# Reading a nanobody interface on a Bacillales alcohol dehydrogenase

## The starting design and how it sits

The target is a class IV alcohol dehydrogenase from Bacillales, and the sequence shown may be one domain of it. The binder is a nanobody of 113 residues. Residue numbers simply count along each chain, so they do not follow an antibody numbering scheme.

Target sequence: MTNVISVEELIKNKVKYEKSDDKIITATLAVPSINGNVKLSFTKNDIHDFHDTTKNIDPNLPKNEADELYGNAGYNLVYSIVAEPNLRNKELQEAYGCKEPFEIVKKIFEEGETGDIMDFAFTKAGFKNGKVVEVEDLKN

Starting binder sequence: QVQLVESGGGLVQPGRSLRLSCAASGYTLSTASVAWYRQAPGKQRELVASISNEDDINYADSVKGRFTISRDNGKNTVYLQMNSLKPEDTAVYYCNVAWGLYWGQGTQVTVSS

Every structure and every binding outcome below is computed; none has been measured in a laboratory.

The binder's third loop, CDR3, lies among the target's helices. Binder Leu101 packs against target Gly71, Gly74, Tyr75 and Thr114. Beside it, Trp99 packs on Met118 and Phe122 and hydrogen-bonds to Asp119, while Tyr102 packs on and hydrogen-bonds to Glu111. The backbone of Gly100 pairs with the backbone of target Gly71.

CDR1 and CDR2 add smaller contacts: Tyr27 on Gly112, Ser33 hydrogen-bonded to Asp119, and Asn53 packed on Asp119. The framework holds another edge. Arg45 forms a salt bridge with target Asp67 and packs on Tyr70, Trp103 packs on the same two residues, and Gln39 and Gln44 hydrogen-bond to the backbone of Pro59 and Lys55. Tyr94 packs on Lys63, to which the backbone of Gly104 also hydrogen-bonds.

## p.Asn53His, p.Trp99Tyr and p.Leu101Phe

Q: Does binding survive p.Asn53His, p.Trp99Tyr and p.Leu101Phe together?

A: No, it is predicted to weaken greatly, so the starting design remains the best design so far. Yet the modelled contacts look full. His53 hydrogen-bonds to target Asp119, where Asn53 only packs. Tyr99 gives up Met118 and the Asp119 hydrogen bond, but packs on Asp119, Phe122 and Lys128 and hydrogen-bonds to Lys128. Phe101 keeps all of Leu101's neighbors and adds Gly115 and Met118. These contacts do not explain the large loss, and the mutant cannot say which change is responsible.

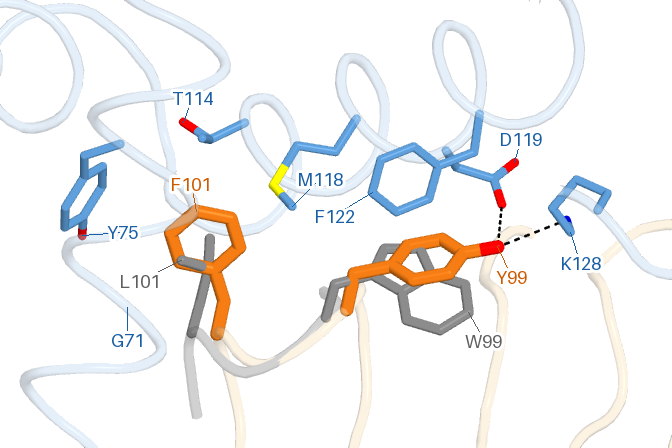
Close-up of p.Trp99Tyr and p.Leu101Phe, with the old side chains in gray, the new ones in orange and the target's residues in blue, including Gly71, Tyr75, Met118, Asp119, Phe122 and Lys128. The close-ups each come from a single predicted structure, whose polar contacts are dashed; the description keeps to bonds found in a majority of the models.

## p.Tyr27Val and p.Leu101Phe

Q: Would p.Tyr27Val with p.Leu101Phe strengthen how the binder grips the target?

A: No, the predicted grip weakens, and the starting design stays in front. In CDR1, Tyr27 packs on target Gly112; Val27 has no steady partner. In CDR3, Phe101 keeps Leu101's contacts and adds Met118, and the unchanged Trp99 gains packing on Asp119. The smaller valine probably falls short of the surface that tyrosine reaches, which may contribute to the loss, though the two changes are not separated.

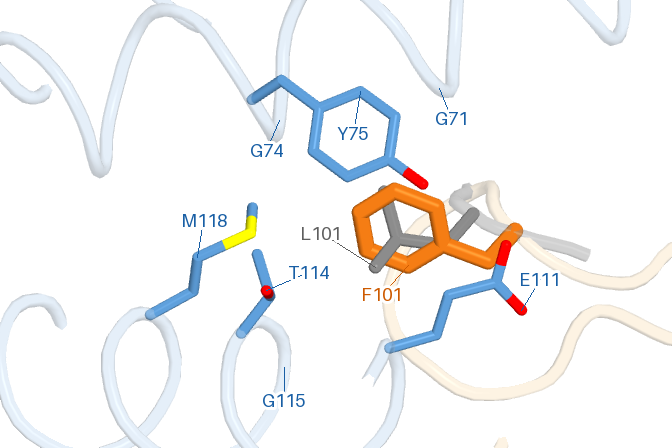
Close-up of p.Leu101Phe beside target residues Gly71, Gly74, Tyr75, Glu111, Thr114, Gly115 and Met118.

## p.Asn53Ser and p.Asp56Glu

Q: Do p.Asn53Ser and p.Asp56Glu make this a weaker binder of the target?

A: Yes, weaker by prediction, and the starting design is still the best design so far. Both changes are in CDR2. Asn53 packs on target Asp119, whereas Ser53 makes only slight contact with it. Asp56 has no steady partner, and Glu56 comes only loosely near Phe127, Lys128 and Lys131. Serine's smaller side chain likely leaves less to press against Asp119, and the longer acid does not visibly make up for it.

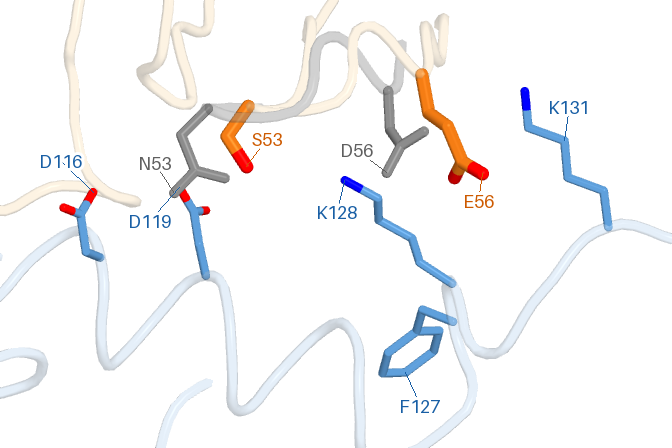
Close-up of p.Asn53Ser and p.Asp56Glu with target residues Asp116, Asp119, Phe127, Lys128 and Lys131.

## p.Tyr27Asn and p.Ser33Leu

Q: So if I introduce p.Tyr27Asn and p.Ser33Leu, does binding go down?

A: Yes, it drops a long way in the prediction, and the starting design carries on unchanged. Before the changes, Tyr27 packs on target Gly112 and Ser33 hydrogen-bonds to Asp119. The mutant's placement on the target is too uncertain to read new contacts from. One likely factor is that leucine's side chain cannot hydrogen-bond, so it cannot replace what Ser33 offers Asp119. How much Asn27 adds to the damage is unknown.

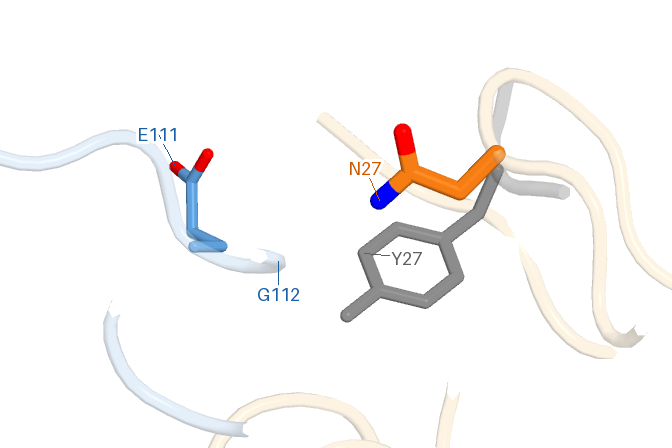
Close-up of p.Tyr27Asn near target Glu111 and Gly112, with the mutant laid onto the earlier design's pose.

## p.Asn58Leu, p.Trp99Tyr and p.Tyr102Ser

Q: Briefly: p.Asn58Leu, p.Trp99Tyr and p.Tyr102Ser, and binding?

A: Improved, by prediction. All three changes are carried forward, and this mutant becomes the best design so far. Tyr99 keeps Trp99's packing on target Met118 and Phe122 and its hydrogen bond to Asp119, then adds packing on Asp119 and a hydrogen bond to Lys128. Ser102 loses Tyr102's packing on Glu111 but keeps the hydrogen bond, while Leu101 now packs on Glu111 too. Position 58 has no steady target contact before or after. The added polar contact at Lys128 may help, but the gain belongs to the trio.

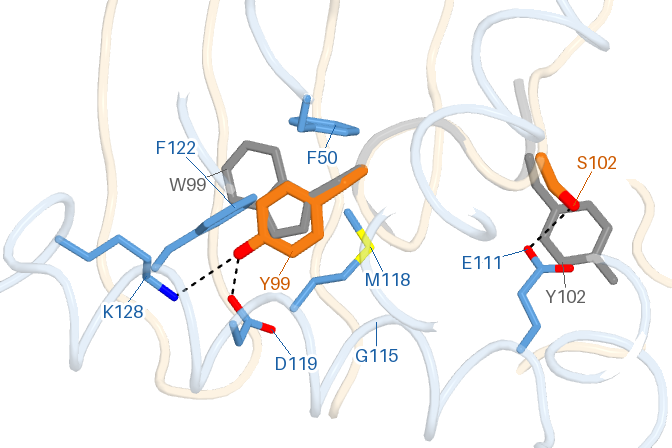
Close-up of p.Trp99Tyr and p.Tyr102Ser with target residues Phe50, Glu111, Gly115, Met118, Asp119, Phe122 and Lys128.

## p.Ser33Asn, p.Ser52Arg and p.Asn53Arg

Q: Does binding survive p.Ser33Asn, p.Ser52Arg and p.Asn53Arg?

A: No, it is predicted to weaken severely, so the design with Leu58, Tyr99 and Ser102 stays the best design so far. There, Ser33 hydrogen-bonds to target Asp119, Asn53 hydrogen-bonds to both Asp116 and Asp119, and Ser52 only grazes Asp119 and Lys128. The mutant has no dependable pose. Arginine's positive charge might be expected to suit those two acids, so charge alone does not explain the result.

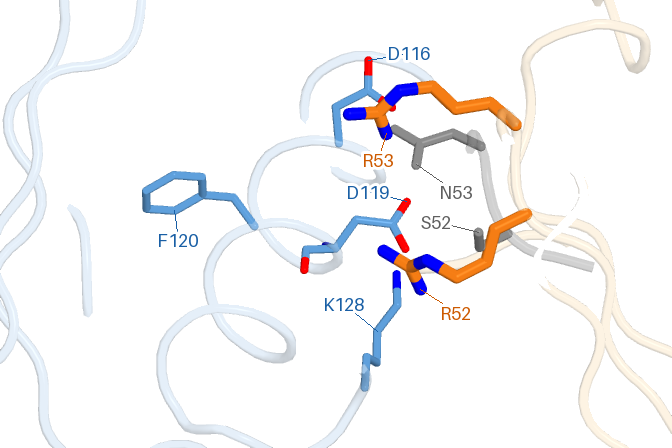
Close-up of p.Ser52Arg and p.Asn53Arg near target Asp116, Asp119, Phe120 and Lys128, with the mutant laid onto the earlier design's pose.

## p.Asn53Gly, p.Gly100Arg and p.Ser102Ala

Q: Would p.Asn53Gly, p.Gly100Arg and p.Ser102Ala strengthen how the binder grips the target?

A: No, the predicted grip becomes far weaker, and the best design so far is unchanged. It relies on Asn53 at target Asp116 and Asp119, on the backbone pairing of Gly100 with Gly71, and on Ser102's hydrogen bond to Glu111. The model cannot place the mutant reliably. Glycine and alanine have no side-chain group able to hydrogen-bond, so the contacts from 53 and 102 are probably lost; the share due to Arg100 stays open.

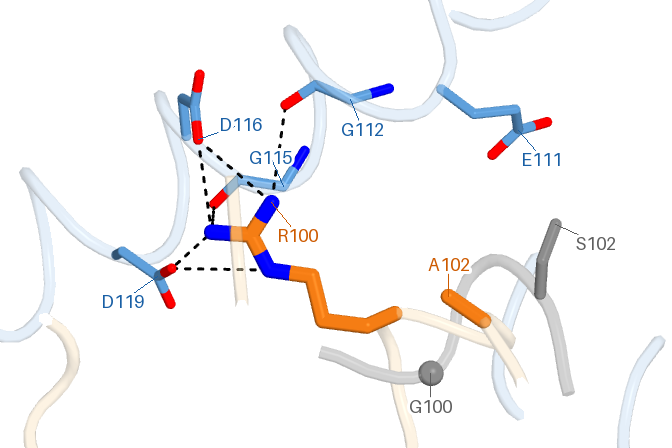
Close-up of p.Gly100Arg and p.Ser102Ala with target residues Glu111, Gly112, Gly115, Asp116 and Asp119.

## p.Ser33Arg, p.Asn53Tyr and p.Leu101Val

Q: Do p.Ser33Arg, p.Asn53Tyr and p.Leu101Val make this a weaker binder?

A: Yes, much weaker in the prediction, and none of them is kept. In the best design so far, Leu101 packs on target Gly71, Gly74, Tyr75, Glu111 and Thr114, while Ser33 and Asn53 hydrogen-bond to the acids nearby. The mutant's contacts cannot be read with confidence. Valine is smaller than leucine and may fill the site at 101 less well, but two larger side chains arrive at the same time, so the cause is not isolated.

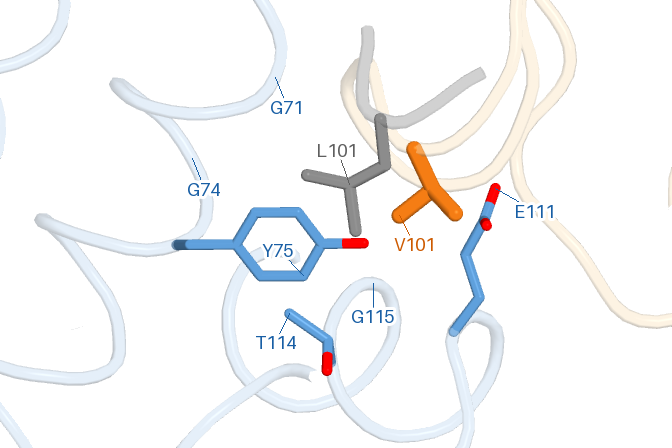
Close-up of p.Leu101Val near target Gly71, Gly74, Tyr75, Glu111, Thr114 and Gly115, with the mutant laid onto the earlier design's pose.

## p.Tyr27Arg, p.Thr31Asp and p.Gly100Gln

Q: So if I introduce p.Tyr27Arg, p.Thr31Asp and p.Gly100Gln, does binding go down?

A: Yes, the predicted drop is large, and the best design so far holds its place. In it, Tyr27 packs on target Glu111 and Gly112, Thr31 sits loosely by Asp116, and Gly100 pairs through its backbone with Gly71. No reliable pose emerges for the mutant. Asp31 would bring a negative charge towards the negative Asp116, a plausible source of repulsion, although the other two changes may matter as much.

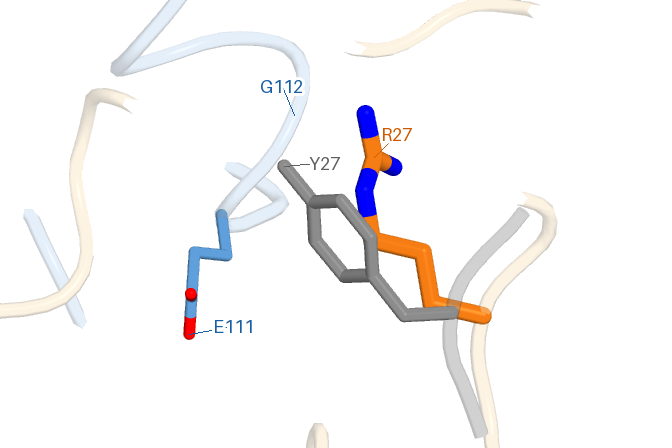
Close-up of p.Tyr27Arg near target Glu111 and Gly112, with the mutant laid onto the earlier design's pose.

## p.Asn53Ser, p.Tyr99His and p.Leu101Thr

Q: Briefly: p.Asn53Ser, p.Tyr99His and p.Leu101Thr, and binding?

A: Badly impaired, by prediction, so the best design so far stays as it is. Tyr99 there packs on target Met118, Asp119 and Phe122 and hydrogen-bonds to Asp119 and Lys128, with Leu101 settled among Gly71, Gly74, Tyr75, Glu111 and Thr114. The mutant's pose is not trustworthy. Threonine is smaller and more polar than leucine, which probably suits that packing site less well, but the three changes fall together.

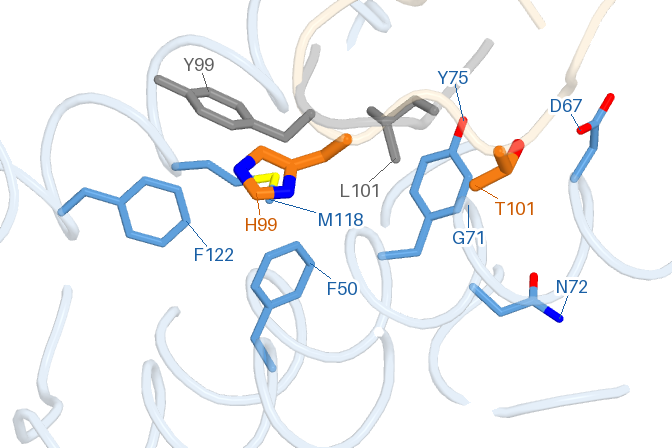
Close-up of p.Tyr99His and p.Leu101Thr near target residues including Phe50, Gly71, Tyr75, Met118 and Phe122, with the mutant laid onto the earlier design's pose.

## p.Ser33Thr and p.Asn53Ile

Q: Does binding survive p.Ser33Thr and p.Asn53Ile intact?

A: No, it is predicted to weaken, and neither change is carried forward. Here the new contacts are readable. Ser33's hydrogen bond to target Asp119 gives way to loose contact between Thr33 and Asp119 and Lys128. Asn53's hydrogen bonds to Asp116 and Asp119 disappear, and Ile53 finds no steady partner. An apolar isoleucine cannot satisfy these acids as asparagine does, a likely part of the loss.

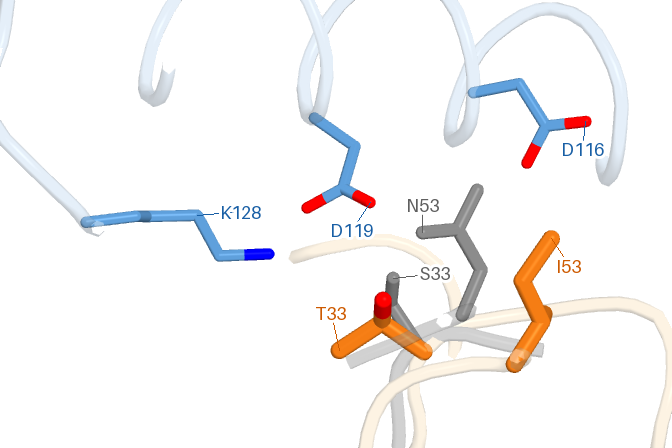
Close-up of p.Ser33Thr and p.Asn53Ile with target residues Asp116, Asp119 and Lys128.

## p.Ala98Tyr and p.Tyr99Trp

Q: Would p.Ala98Tyr with p.Tyr99Trp strengthen how the binder grips the target?

A: Yes, it strengthens predicted binding. Both changes are kept, alongside Leu58 and Ser102, in a new best design so far. Ala98 only skims the target, whereas Tyr98 packs on Glu111, Gly112 and Gly115. Trp99 keeps Tyr99's packing and the Asp119 hydrogen bond but gives up Lys128. Nearby, Tyr27 trades its packing on Gly112 for a hydrogen bond to Glu111, and Asn53 keeps only its hydrogen bond to Asp116. The larger aromatic surface at 98 may outweigh those losses, though the pair is tested only together.

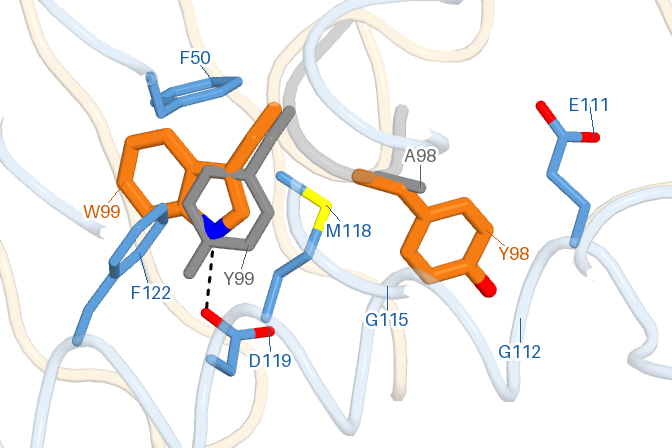
Close-up of p.Ala98Tyr and p.Tyr99Trp with target residues Phe50, Glu111, Gly112, Gly115, Met118, Asp119 and Phe122.

## p.Tyr98Glu, p.Trp99Tyr and p.Leu101Asn

Q: Do p.Tyr98Glu, p.Trp99Tyr and p.Leu101Asn make this a weaker binder?

A: Yes, far weaker by prediction, and the design with Tyr98 and Trp99 remains the best design so far. Its Tyr98 packs against target Glu111, Gly112 and Gly115. The mutant's new contacts cannot be read with confidence. Glu98 would place a negative charge near the negative Glu111, so repulsion is a reasonable suspicion, but the changes at 99 and 101 are not ruled out.

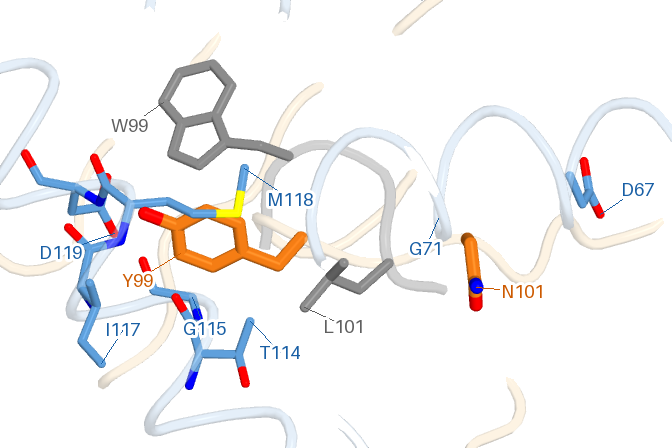
Close-up of p.Trp99Tyr and p.Leu101Asn near target residues including Gly71, Thr114, Gly115, Met118 and Asp119, with the mutant laid onto the earlier design's pose.

## p.Ser33Tyr and p.Tyr98Phe

Q: So if I introduce p.Ser33Tyr and p.Tyr98Phe, does binding go down?

A: Yes, it is predicted to drop sharply, and the best design so far is untouched. Phe98 packs on the same target residues as Tyr98: Glu111, Gly112 and Gly115. Tyr33, however, has no steady contact, so Ser33's hydrogen bond to Asp119 is gone. Tyr27 also loses Glu111 and Asn53 loses its hydrogen bond to Asp116, while Leu101 gains Met118. Tyrosine's bulk at 33 may disturb this neighborhood, but Phe98 is not cleared of blame.

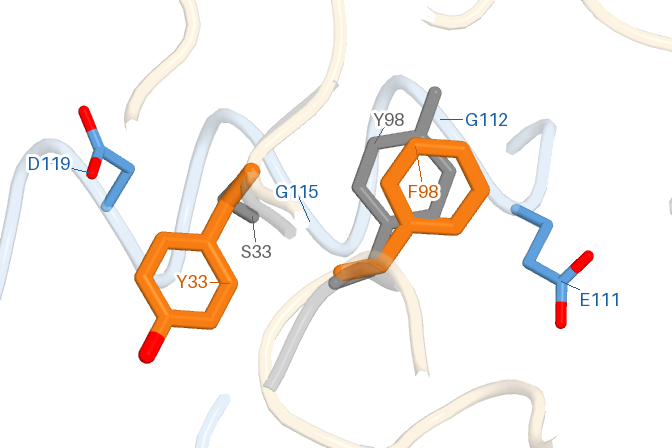
Close-up of p.Ser33Tyr and p.Tyr98Phe with target residues Glu111, Gly112, Gly115 and Asp119.

## p.Asn53Arg and p.Tyr98Arg

Q: Briefly: p.Asn53Arg and p.Tyr98Arg, and binding?

A: Strongly impaired in the prediction, so both positions keep their residues in the best design so far. Asn53 there hydrogen-bonds to target Asp116 and packs on Asp119, and Tyr98 packs beside Glu111. The mutant has no clear pose. Opposite charges should attract here, so simple charge does not account for the loss. Arginine does lack tyrosine's aromatic ring, which may matter at 98.

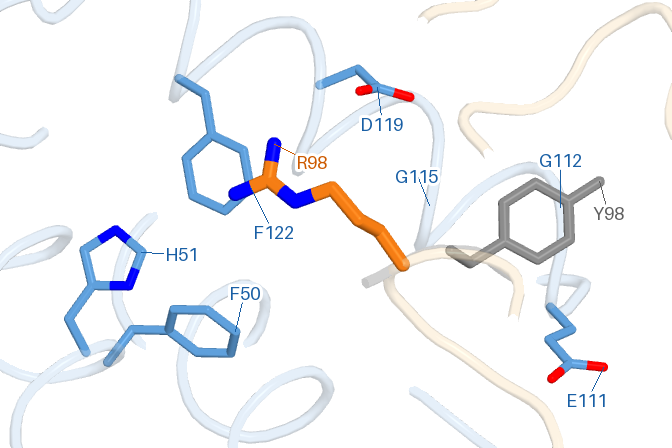
Close-up of p.Tyr98Arg near target residues including Phe50, Glu111, Gly112, Gly115, Asp119 and Phe122, with the mutant laid onto the earlier design's pose.

## p.Leu101Pro and p.Ser102Gly

Q: Does binding survive p.Leu101Pro and p.Ser102Gly intact?

A: No, it is predicted to weaken greatly, and neither change is adopted. Leu101 packs on target Gly71, Gly74, Tyr75, Glu111 and Thr114, and Ser102 hydrogen-bonds to Glu111. The mutant's pose is unreliable. Gly102 has no side chain to offer Glu111, a likely cost, while proline restricts the backbone at 101; the two effects cannot be told apart.

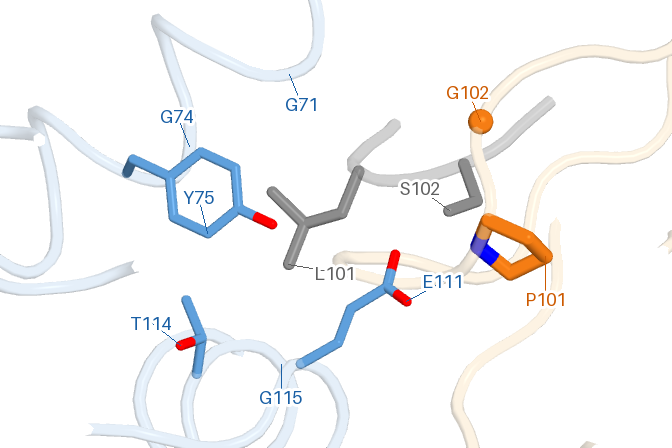
Close-up of p.Leu101Pro and p.Ser102Gly near target Gly71, Gly74, Tyr75, Glu111, Thr114 and Gly115, with the mutant laid onto the earlier design's pose.

## The best design overall

The overall best is the mutant that gains Tyr98 and Trp99. Compared with the start, it carries p.Asn58Leu, p.Ala98Tyr and p.Tyr102Ser; position 99 is tryptophan again, after a spell as tyrosine. Its predicted binding is far better than the starting design's, and its modelled interface is confident.

Final binder sequence: QVQLVESGGGLVQPGRSLRLSCAASGYTLSTASVAWYRQAPGKQRELVASISNEDDILYADSVKGRFTISRDNGKNTVYLQMNSLKPEDTAVYYCNVYWGLSWGQGTQVTVSS

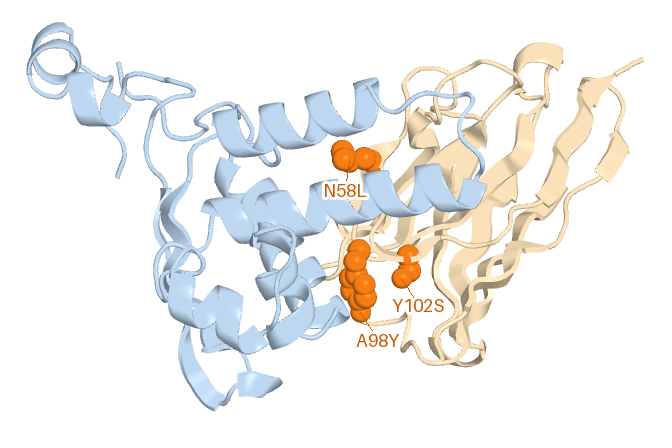
The whole final complex, with the target in pale blue, the binder in pale orange and the side chains that differ from the start as orange spheres.

## What this target wants from a binder

The predictions favor a CDR3 that packs closely among the helices. Leucine at 101 is the safest choice: phenylalanine, valine, threonine, asparagine and proline all appear only in losing mutants, though always with other changes. Position 98 favors tyrosine, which packs by Glu111, Gly112 and Gly115; glutamate, arginine and phenylalanine there all come in losing combinations. Position 99 favors a large aromatic, but whether tryptophan or tyrosine is better seems to depend on its neighbors. At 102, a small serine that can hydrogen-bond to Glu111 looks suitable, while alanine and glycine appear only in losses.

Around Asp116 and Asp119, the predictions favor keeping Ser33 and Asn53, small polar residues that hydrogen-bond to these acids. No replacement tried at either position is in a winning mutant, including arginine, so adding positive charge is no shortcut. Tyr27 and Gly100 also merit keeping, with the same doubt about combined changes. The framework contacts, led by Arg45 with Asp67, persist in the final design but are never tested by substitution. What to avoid, then, is extra negative charge near Glu111 or Asp116, loss of the polar groups facing the acids, and disruption of Leu101's packing.